# Side-chain swaps in a minibinder against a bacterial cupin

The site on this bacterial cupin domain-containing protein poses a mixed chemical problem. Acidic, basic and nonpolar side chains share its strands, while much of the remaining surface is loop, rich in small residues and polar backbone groups. A binder has to cover the nonpolar patches while leaving polar groups either paired or open to water.

Target sequence: MSSLESKSFSTPDETRRFADKGAAEMVVLAGDTVFKDRFEPGWRWSEHVRPLAGTDTCQSPHLLYVVSGRMHFLMDGGTEGEVGPNEVARIEPGHDAWVVGDDACVLVDFGASATYALPAQRTAGAKA

Starting binder, a helical protein of 63 residues: SKLSEAEQEEWARGVRERIPFWQREGLFTRQTVNELLFLTRNFAPRIRERFAREVLALFAAQQ

Structure prediction before any mutation:
């Protein structure tokens, strides 16, 4: 049967705080996960996530829309790109990424799985 | 730096607490299980093995 389900990132199903420099808010809609992420200036995957991740680069896929700020991506093959406000991007596994400039990067990610950002969390149910 | 053993235990406990919600929402799939096993592959052997056993048992019981 067809249905309608909606949720707000103001009342997320989970909040997953990164170890430093940001957090991800998750909603689940009909089995799909959607994240709204905030990355503070100075955030870089290879600096703030790699020590915990066990891989040289990020292996998560992304299908993302940037609300504000800018994120630079360096793909394992050497291709580079930068995504800014009101832009959509598909990012394949195998990349490094970092916030560009002095503004936080806020984006919505439709491509990450339920396990996204788990290495960055310290406790279940942490308050925002 | 790597998670300490205490942090690994807390991480595993936090995931265990999420599994019922994932089951209700249809998110506790074989793909999710495989990802969890990958994420813990470098945990201390005792923690990794116990976590894997618990997750696989929950997945089997869901079927």
């Amino acid at each position: 049967m067809s249905s309608l389900e909606s949720k707000s990132f103001s009342t997320p199903d989970e909040t997953r705080r990164f170890a430093d420099k940001g957090a991800a808010e998750m909603v689940v809609l009909a089995g799909d996960t959607v994240f709204k992420d905030r990355f503070e200036p100075g955030w870089r995957w290879s600096e703030h996530v790699r020590p915990l991740a066990g891989t040289d680069t990020c292996q998560s896929p992304h299908l993302l829309y940037v609300v504000s700020g800018r994120m630079h991506f360096l793909m394992d093959g050497g291709t580079e790109g930068e995504v800014g406000p009101n832009e959509v991007a598909r990012i394949e596994p195998g990349h490094d990424a970092w916030v560009v400039g002095d503004d936080a990067c806020v984006l919505v990610d439709f491509g990450a799985s339920a396990t996204y950002a788990l290495p960055a969390q310290r406790t279940a149910g942490a308050k925002a | 730096s790597k998670l300490s053993e205490a942090e690994q235990e807390e991480w595993a406990r936090g995931v265990r607490e999420r599994i019922p919600f994932w089951q209700r929402e249809g998110l506790f799939t074989r793909q999710t299980v495989n990802e969890l096993l990958f994420l813990t592959r470098n945990f201390a052997p005792r923690i990794r093995e116990r976590f894997a056993r618990e997750v696989l048992a929950l997945f089997a019981a869901q079927q």

All structures and outcomes here are computed, and none has been tested by experiment. Each round applies its swaps to the running best and is compared with it. Residues of the target are marked as such, and all others belong to the binder.

## Round 1: S1N and W22S

S1N with W22S is predicted to destabilize the complex severely. S1 only grazes target P51 and L52, whereas W22 in helix 1 rests on target L118. The variant cannot be placed reliably on the target. Loss of the large indole ring is the likelier cause, although neither swap is tested alone.

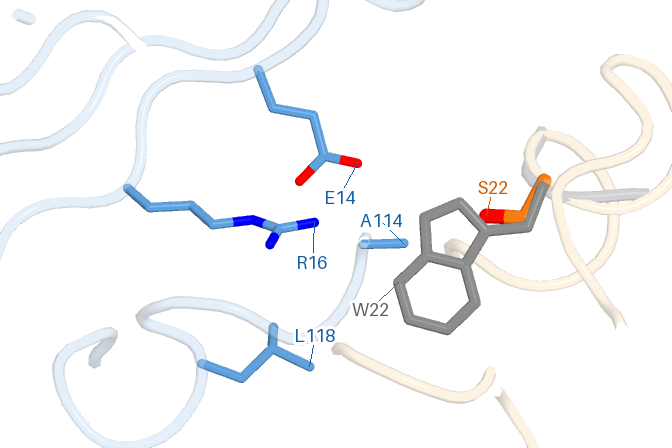
W22S, laid onto the earlier design's pose, with the old side chain gray, the new one orange, and target E14, R16, A114 and L118 blue. The close-ups each come from a single predicted structure, whose polar contacts are dashed; only those that persist from model to model count as bonds in the text.

## Round 2: R18Y

R18Y ranks far worse. R18 in helix 1 lies against target E14 and L118, forms a salt bridge with that glutamate and hydrogen-bonds to target Q121. The tyrosine variant has no dependable binding mode, which suggests that the charge pair is worth more than relief from the nearby positive charge of target R16.

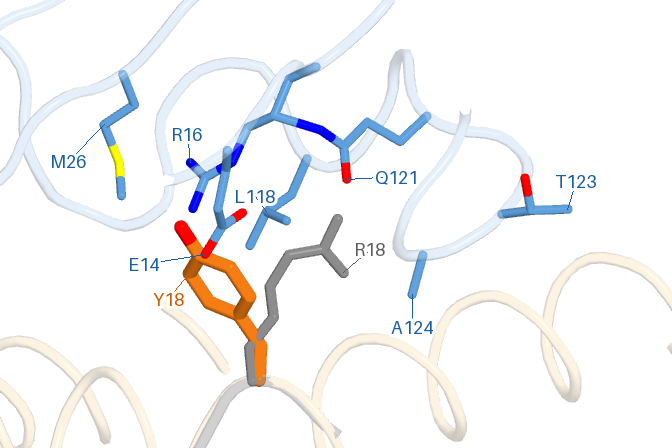
R18Y, laid onto the earlier design's pose, near target E14, R16, L118 and Q121.

## Round 3: F21K

The calculation disfavors F21K. The F21 ring in helix 1 covers target strand residues D13 and V28. Lysine could in principle pair with the aspartate, but the variant's placement is uncertain, so this patch appears better served by a broad nonpolar face.

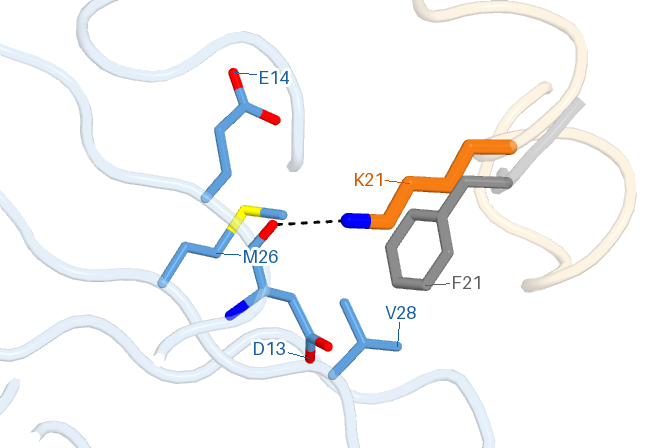
F21K beside target D13, E14, M26 and V28.

## Round 4: L27M, E35D and R41Y

Together, L27M, E35D and R41Y are predicted to impair binding greatly. Loop residue L27 nestles among target V28, G31, T33 and A114. E35 in helix 2 hydrogen-bonds to target S113 and T115, and loop residue R41 to the backbone of target G54. The shorter aspartate may fail to reach its partners, but without a trustworthy model the three effects cannot be separated.

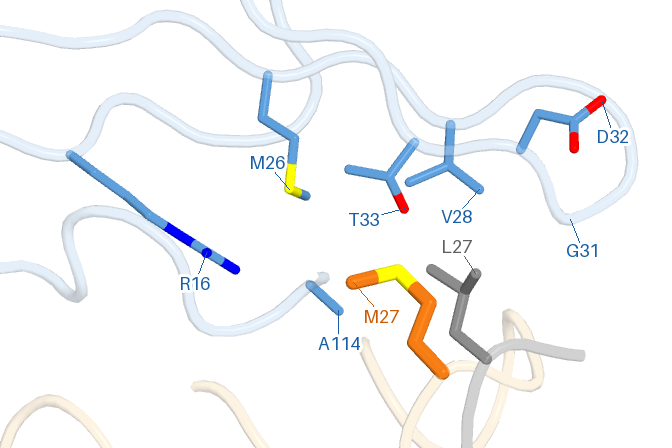
L27M among target V28, G31, T33 and A114.

## Round 5: W11Y and A61E

W11Y with A61E ranks about the same and is not carried forward. In helix 1, tyrosine keeps the tryptophan's packing against target L118 but loses its hydrogen bond to that residue's backbone. Position 61 in helix 3 has no lasting contact either way. The binder shifts, with F38 meeting target Q59 and R41 releasing target G54, so gains and losses may cancel.

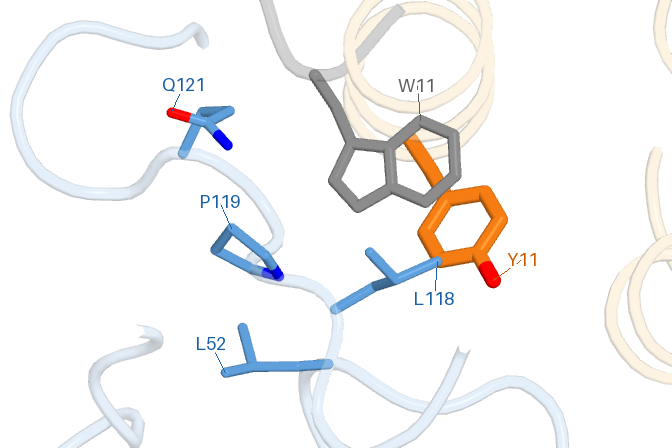
W11Y near target L52, L118, P119 and Q121.

## Round 6: E17M and R18L

E17M and R18L are predicted to diminish binding. E17 in helix 1 has no persistent partner on the target, while leucine at 18 cannot retain the salt bridge to target E14. No reliable complex emerges. The result agrees with round 2 in suggesting a need for arginine, though E17M may contribute.

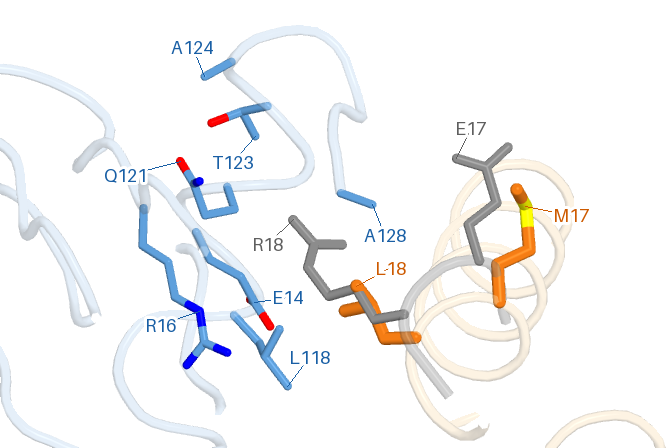
R18L and E17M near target E14, R16, L118 and Q121.

## Round 7: E10Y

E10Y is strongly disfavored by the calculation. E10 in helix 1 merely brushes target R122, and the tyrosine variant finds no well-defined position on the target. So faint a contact does not explain so large a loss.

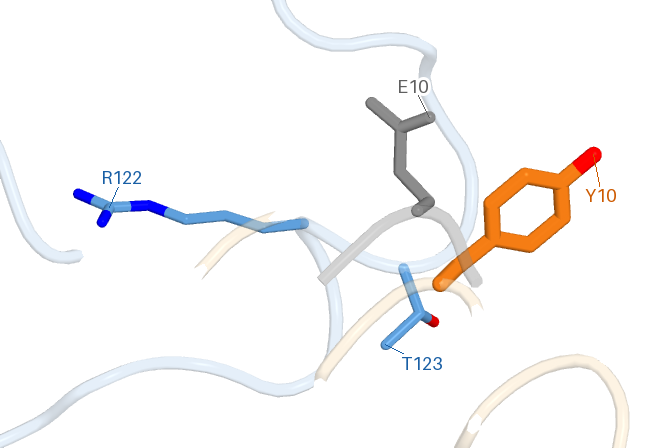
E10Y beside target R122 and T123.

## Round 8: E7R and E35K

The charge reversals E7R and E35K rank far worse. E7 in helix 1 forms a salt bridge with target R122, and E35 hydrogen-bonds to target S113 and T115. The new contacts are unresolved, but arginine may repel target R122, and charged lysine cannot accept hydrogen bonds as glutamate does. The starting design remains the running best.

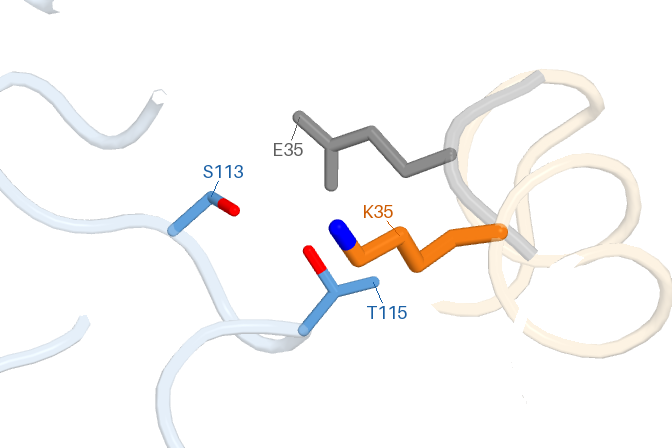
E35K beside target S113 and T115.

## Round 9: E7Q and L36V

E7Q with L36V is predicted to improve binding, and both swaps enter the running best. Q7 gives up the salt bridge to target R122 and only skims target A120, while the shorter V36 in helix 2 retains little contact with target T115.

The binder also shifts. E10 now lies against target A120 and Q121 and hydrogen-bonds to the backbone of target R122, as F38 and R41 leave target T55 and G54. The benefit may come from this reseating, which cannot be assigned to either swap.

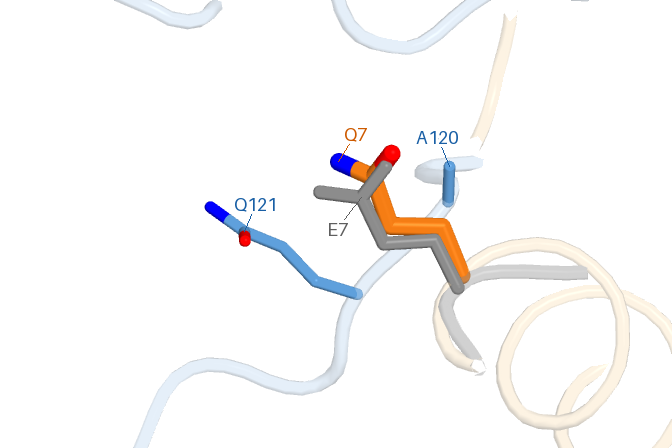
E7Q, with the old binder laid onto the new pose, near target A120 and Q121.

## Round 10: Q31R

Q31R is predicted to stabilize the complex and is kept. Q31 in helix 2 makes no sustained contact, whereas arginine donates a hydrogen bond to the backbone of target G111. Its extra length probably brings this loop within reach. Elsewhere, Q7 gains a hydrogen bond to the backbone of target P51, and L39 meets target Q59.

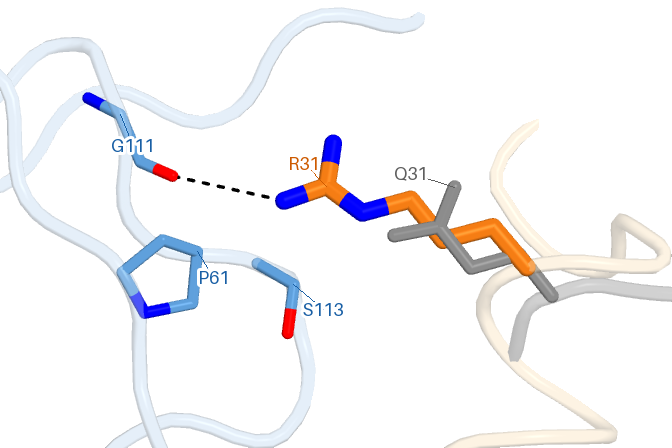
Q31R near target P61, G111 and S113.

## Round 11: L3V, R13F and R24L

The combination of L3V, R13F and R24L is predicted to diminish binding sharply. L3, in the N-terminal loop, fits against target L52, A53, G54 and A120. In helix 1, R13 sits near the like charge of target R122, and R24 scarcely reaches target A128. Valine may be too short for the patch that leucine fills, but the variant's geometry is uncertain and the other swaps could matter too.

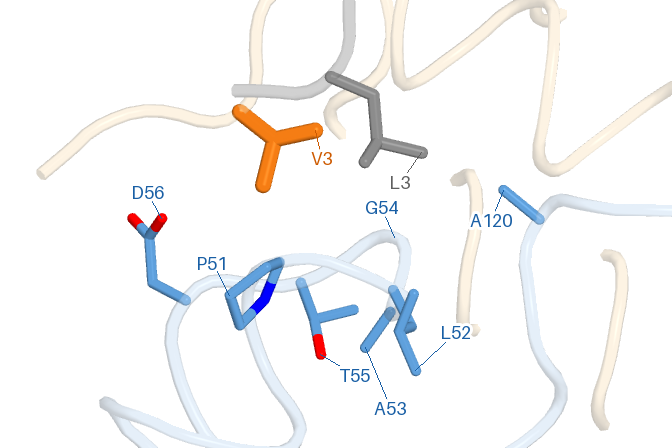
L3V among target L52, A53, G54 and A120.

## Round 12: A12V and R13E

A12V with R13E leaves predicted binding essentially unchanged, and neither is adopted. Position 12 in helix 1 has no stable contact before or after. E13 removes the like-charge approach to target R122 but forms no salt bridge in its place, which suggests that the repulsion costs little.

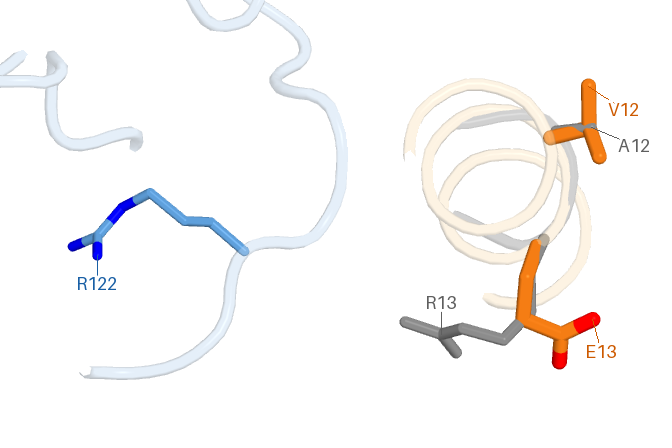
R13E and A12V with target R122.

## Round 13: S1Y, W22N and F38T

The calculation heavily disfavors S1Y, W22N and F38T together. S1 lightly touches target D56, W22 covers target A114 and L118, and F38 in helix 2 leans on target Q59. No convincing arrangement survives. As in round 1, a small polar residue at 22 is a plausible cause, here possibly compounded by loss of the ring at 38.

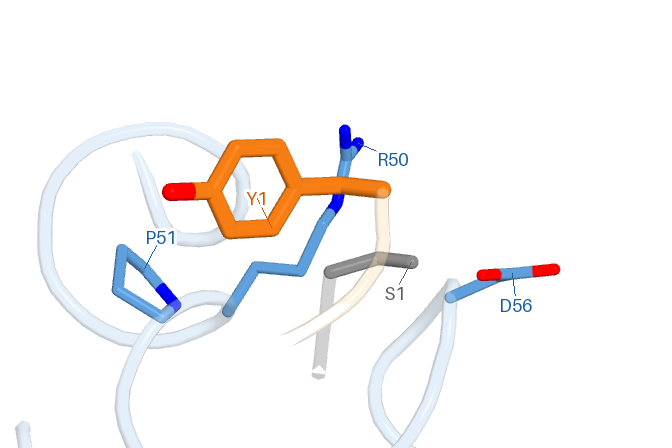
S1Y near target R50, P51 and D56.

## Round 14: E10Y, T40S and R48K

E10Y, T40S and R48K are predicted to boost binding, and all join the running best. Y10 trades the glutamate's packing and salt bridge with target R122 for contact with target P119, while keeping target A120 and Q121. Positions 40 in helix 2 and 48 in helix 3 have no steady partners in either form. Q7 gains a hydrogen bond to target Q121, E35 settles against target T115, and L39 leaves target Q59.

Aromatic rings pack well against proline, making Y10 the likeliest contributor, though it is not isolated here. The same swap ranks far worse in round 7, so its value probably depends on context, perhaps the shift of round 9.

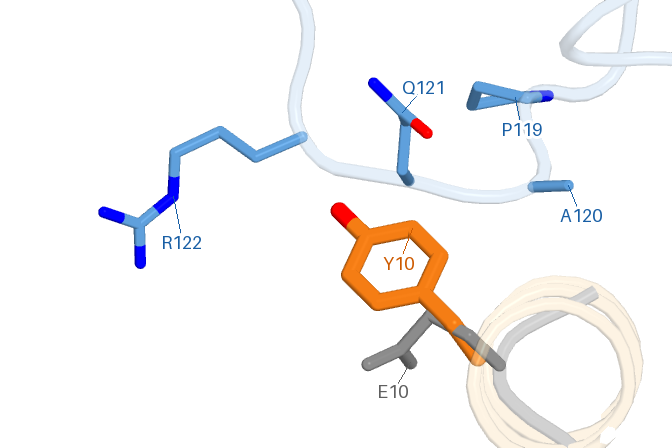
E10Y beside target P119, A120, Q121 and R122.

## Round 15: Q7F, Y10A and R18L

Q7F, Y10A and R18L are predicted to destabilize the complex greatly. Phenylalanine cannot make the hydrogen bonds from Q7 to target P51 and Q121, alanine lacks the ring that covers target P119 through Q121, and leucine cannot form a salt bridge with target E14. The variant cannot be positioned with confidence, and any of these losses could be responsible.

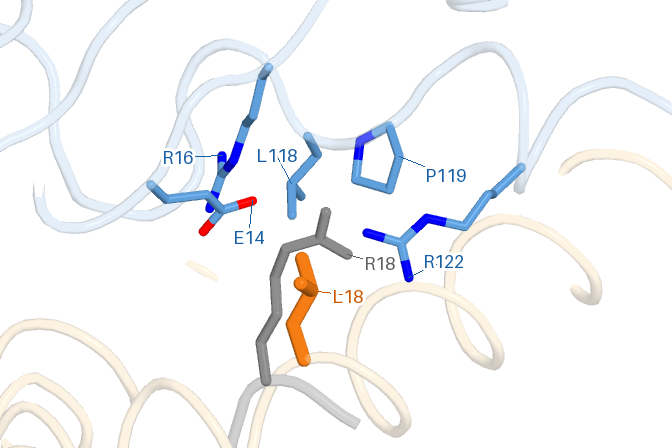
R18L near target E14, R16 and L118.

## Round 16: Y10E, W11Y and E25H

With Y10E, W11Y and E25H, the design ranks far worse. In helix 1, Y10 lies along target P119 through Q121, W11 against target L118 and A120, and E25 against target V28. The replacements yield no reliable structure. Because W11Y is tolerated in round 5, the other swaps are more suspect, although the surrounding sequence now differs.

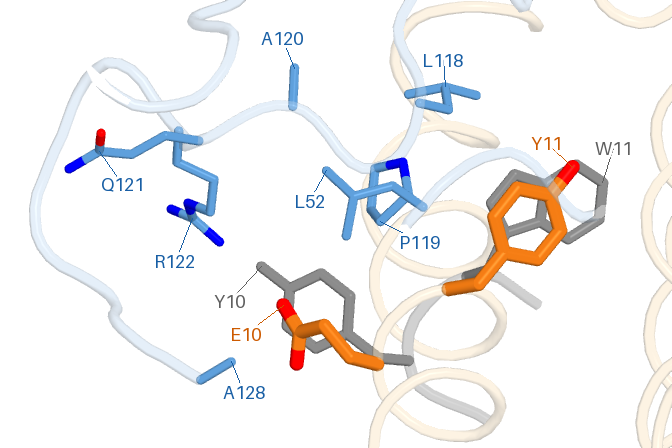
Y10E and W11Y near target L118, P119, A120 and Q121.

## Round 17: Q7E and Y10E

Restoring the original glutamates through Q7E and Y10E is predicted to impair binding severely. E7 loses the hydrogen bonds to target P51 and Q121 and only grazes target A120, while E10 keeps just a glancing contact with target Q121. L3 also leaves target G54, although F38 regains target T55.

Unlike glutamine, charged glutamate cannot donate a hydrogen bond to a backbone carbonyl. This and the lost ring packing plausibly account for the result, even though both glutamates are accommodated in the starting design.

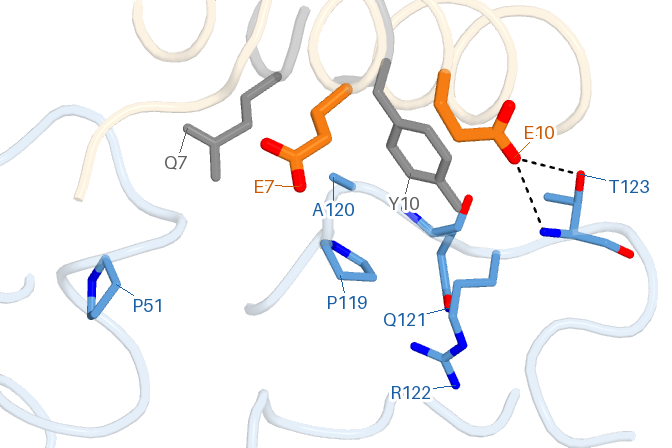
Y10E and Q7E near target P51, P119, A120 and Q121.

## Round 18: E25V and L39T

E25V with L39T is strongly disfavored by the calculation. E25 rests on target V28, and L39 in helix 2 only brushes target T55 and T115. The variant's binding mode is undefined, and these modest contacts do not fully explain the loss. Both new residues are β-branched, which may weaken their helices.

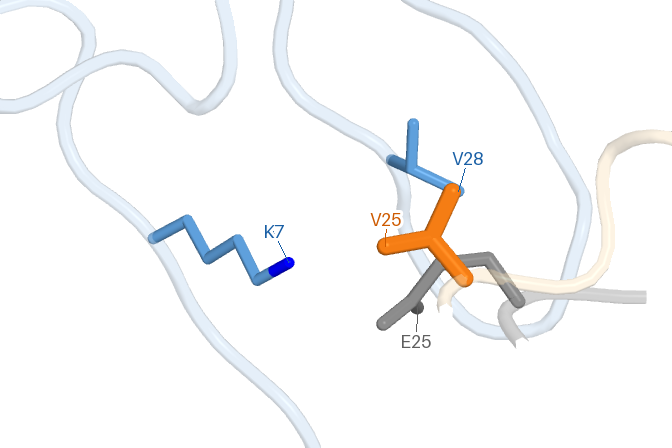
E25V beside target K7 and V28.

## The best design and what the target wants

The design from round 14 is the overall best and ranks far better than the start, with a confidently predicted interface. It carries E7Q, E10Y, Q31R, L36V, T40S and R48K.

Final sequence: SKLSEAQQEYWARGVRERIPFWQREGLFTRRTVNEVLFLSRNFAPRIKERFAREVLALFAAQQ

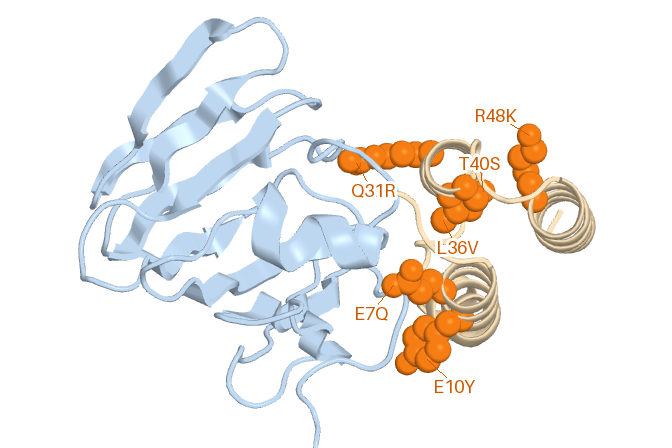
The whole final complex, with the target pale blue, the binder pale orange and the side chains that differ from the start as orange spheres.

The predictions favor aromatic side chains along the target loop from A114 to Q121, supplied here by Y10, W11 and W22. Tyrosine can stand in at 11 in the starting design, whereas at 10 it is favored only alongside other swaps. Nonpolar bulk continues on either side, with F21 and L27 around target V28 and L3 against target L52 and A120.

The favored polar residues have the reach and chemistry to meet a specific partner. Q7 and R31 donate hydrogen bonds to the target backbone at P51 and G111, R18 pairs with target E14, and E35 bonds to target S113 and T115. Removing the like charge at 13, by contrast, brings no evident predicted gain.

The predictions argue most directly against tyrosine at 18 and lysine at 21. From combined swaps, and so with less certainty, they also disfavor leucine at 18, small polar residues at 22, a shorter side chain at 3, replacement of E25 or E35, and a return to glutamate at 7 and 10 once glutamine and tyrosine are in place.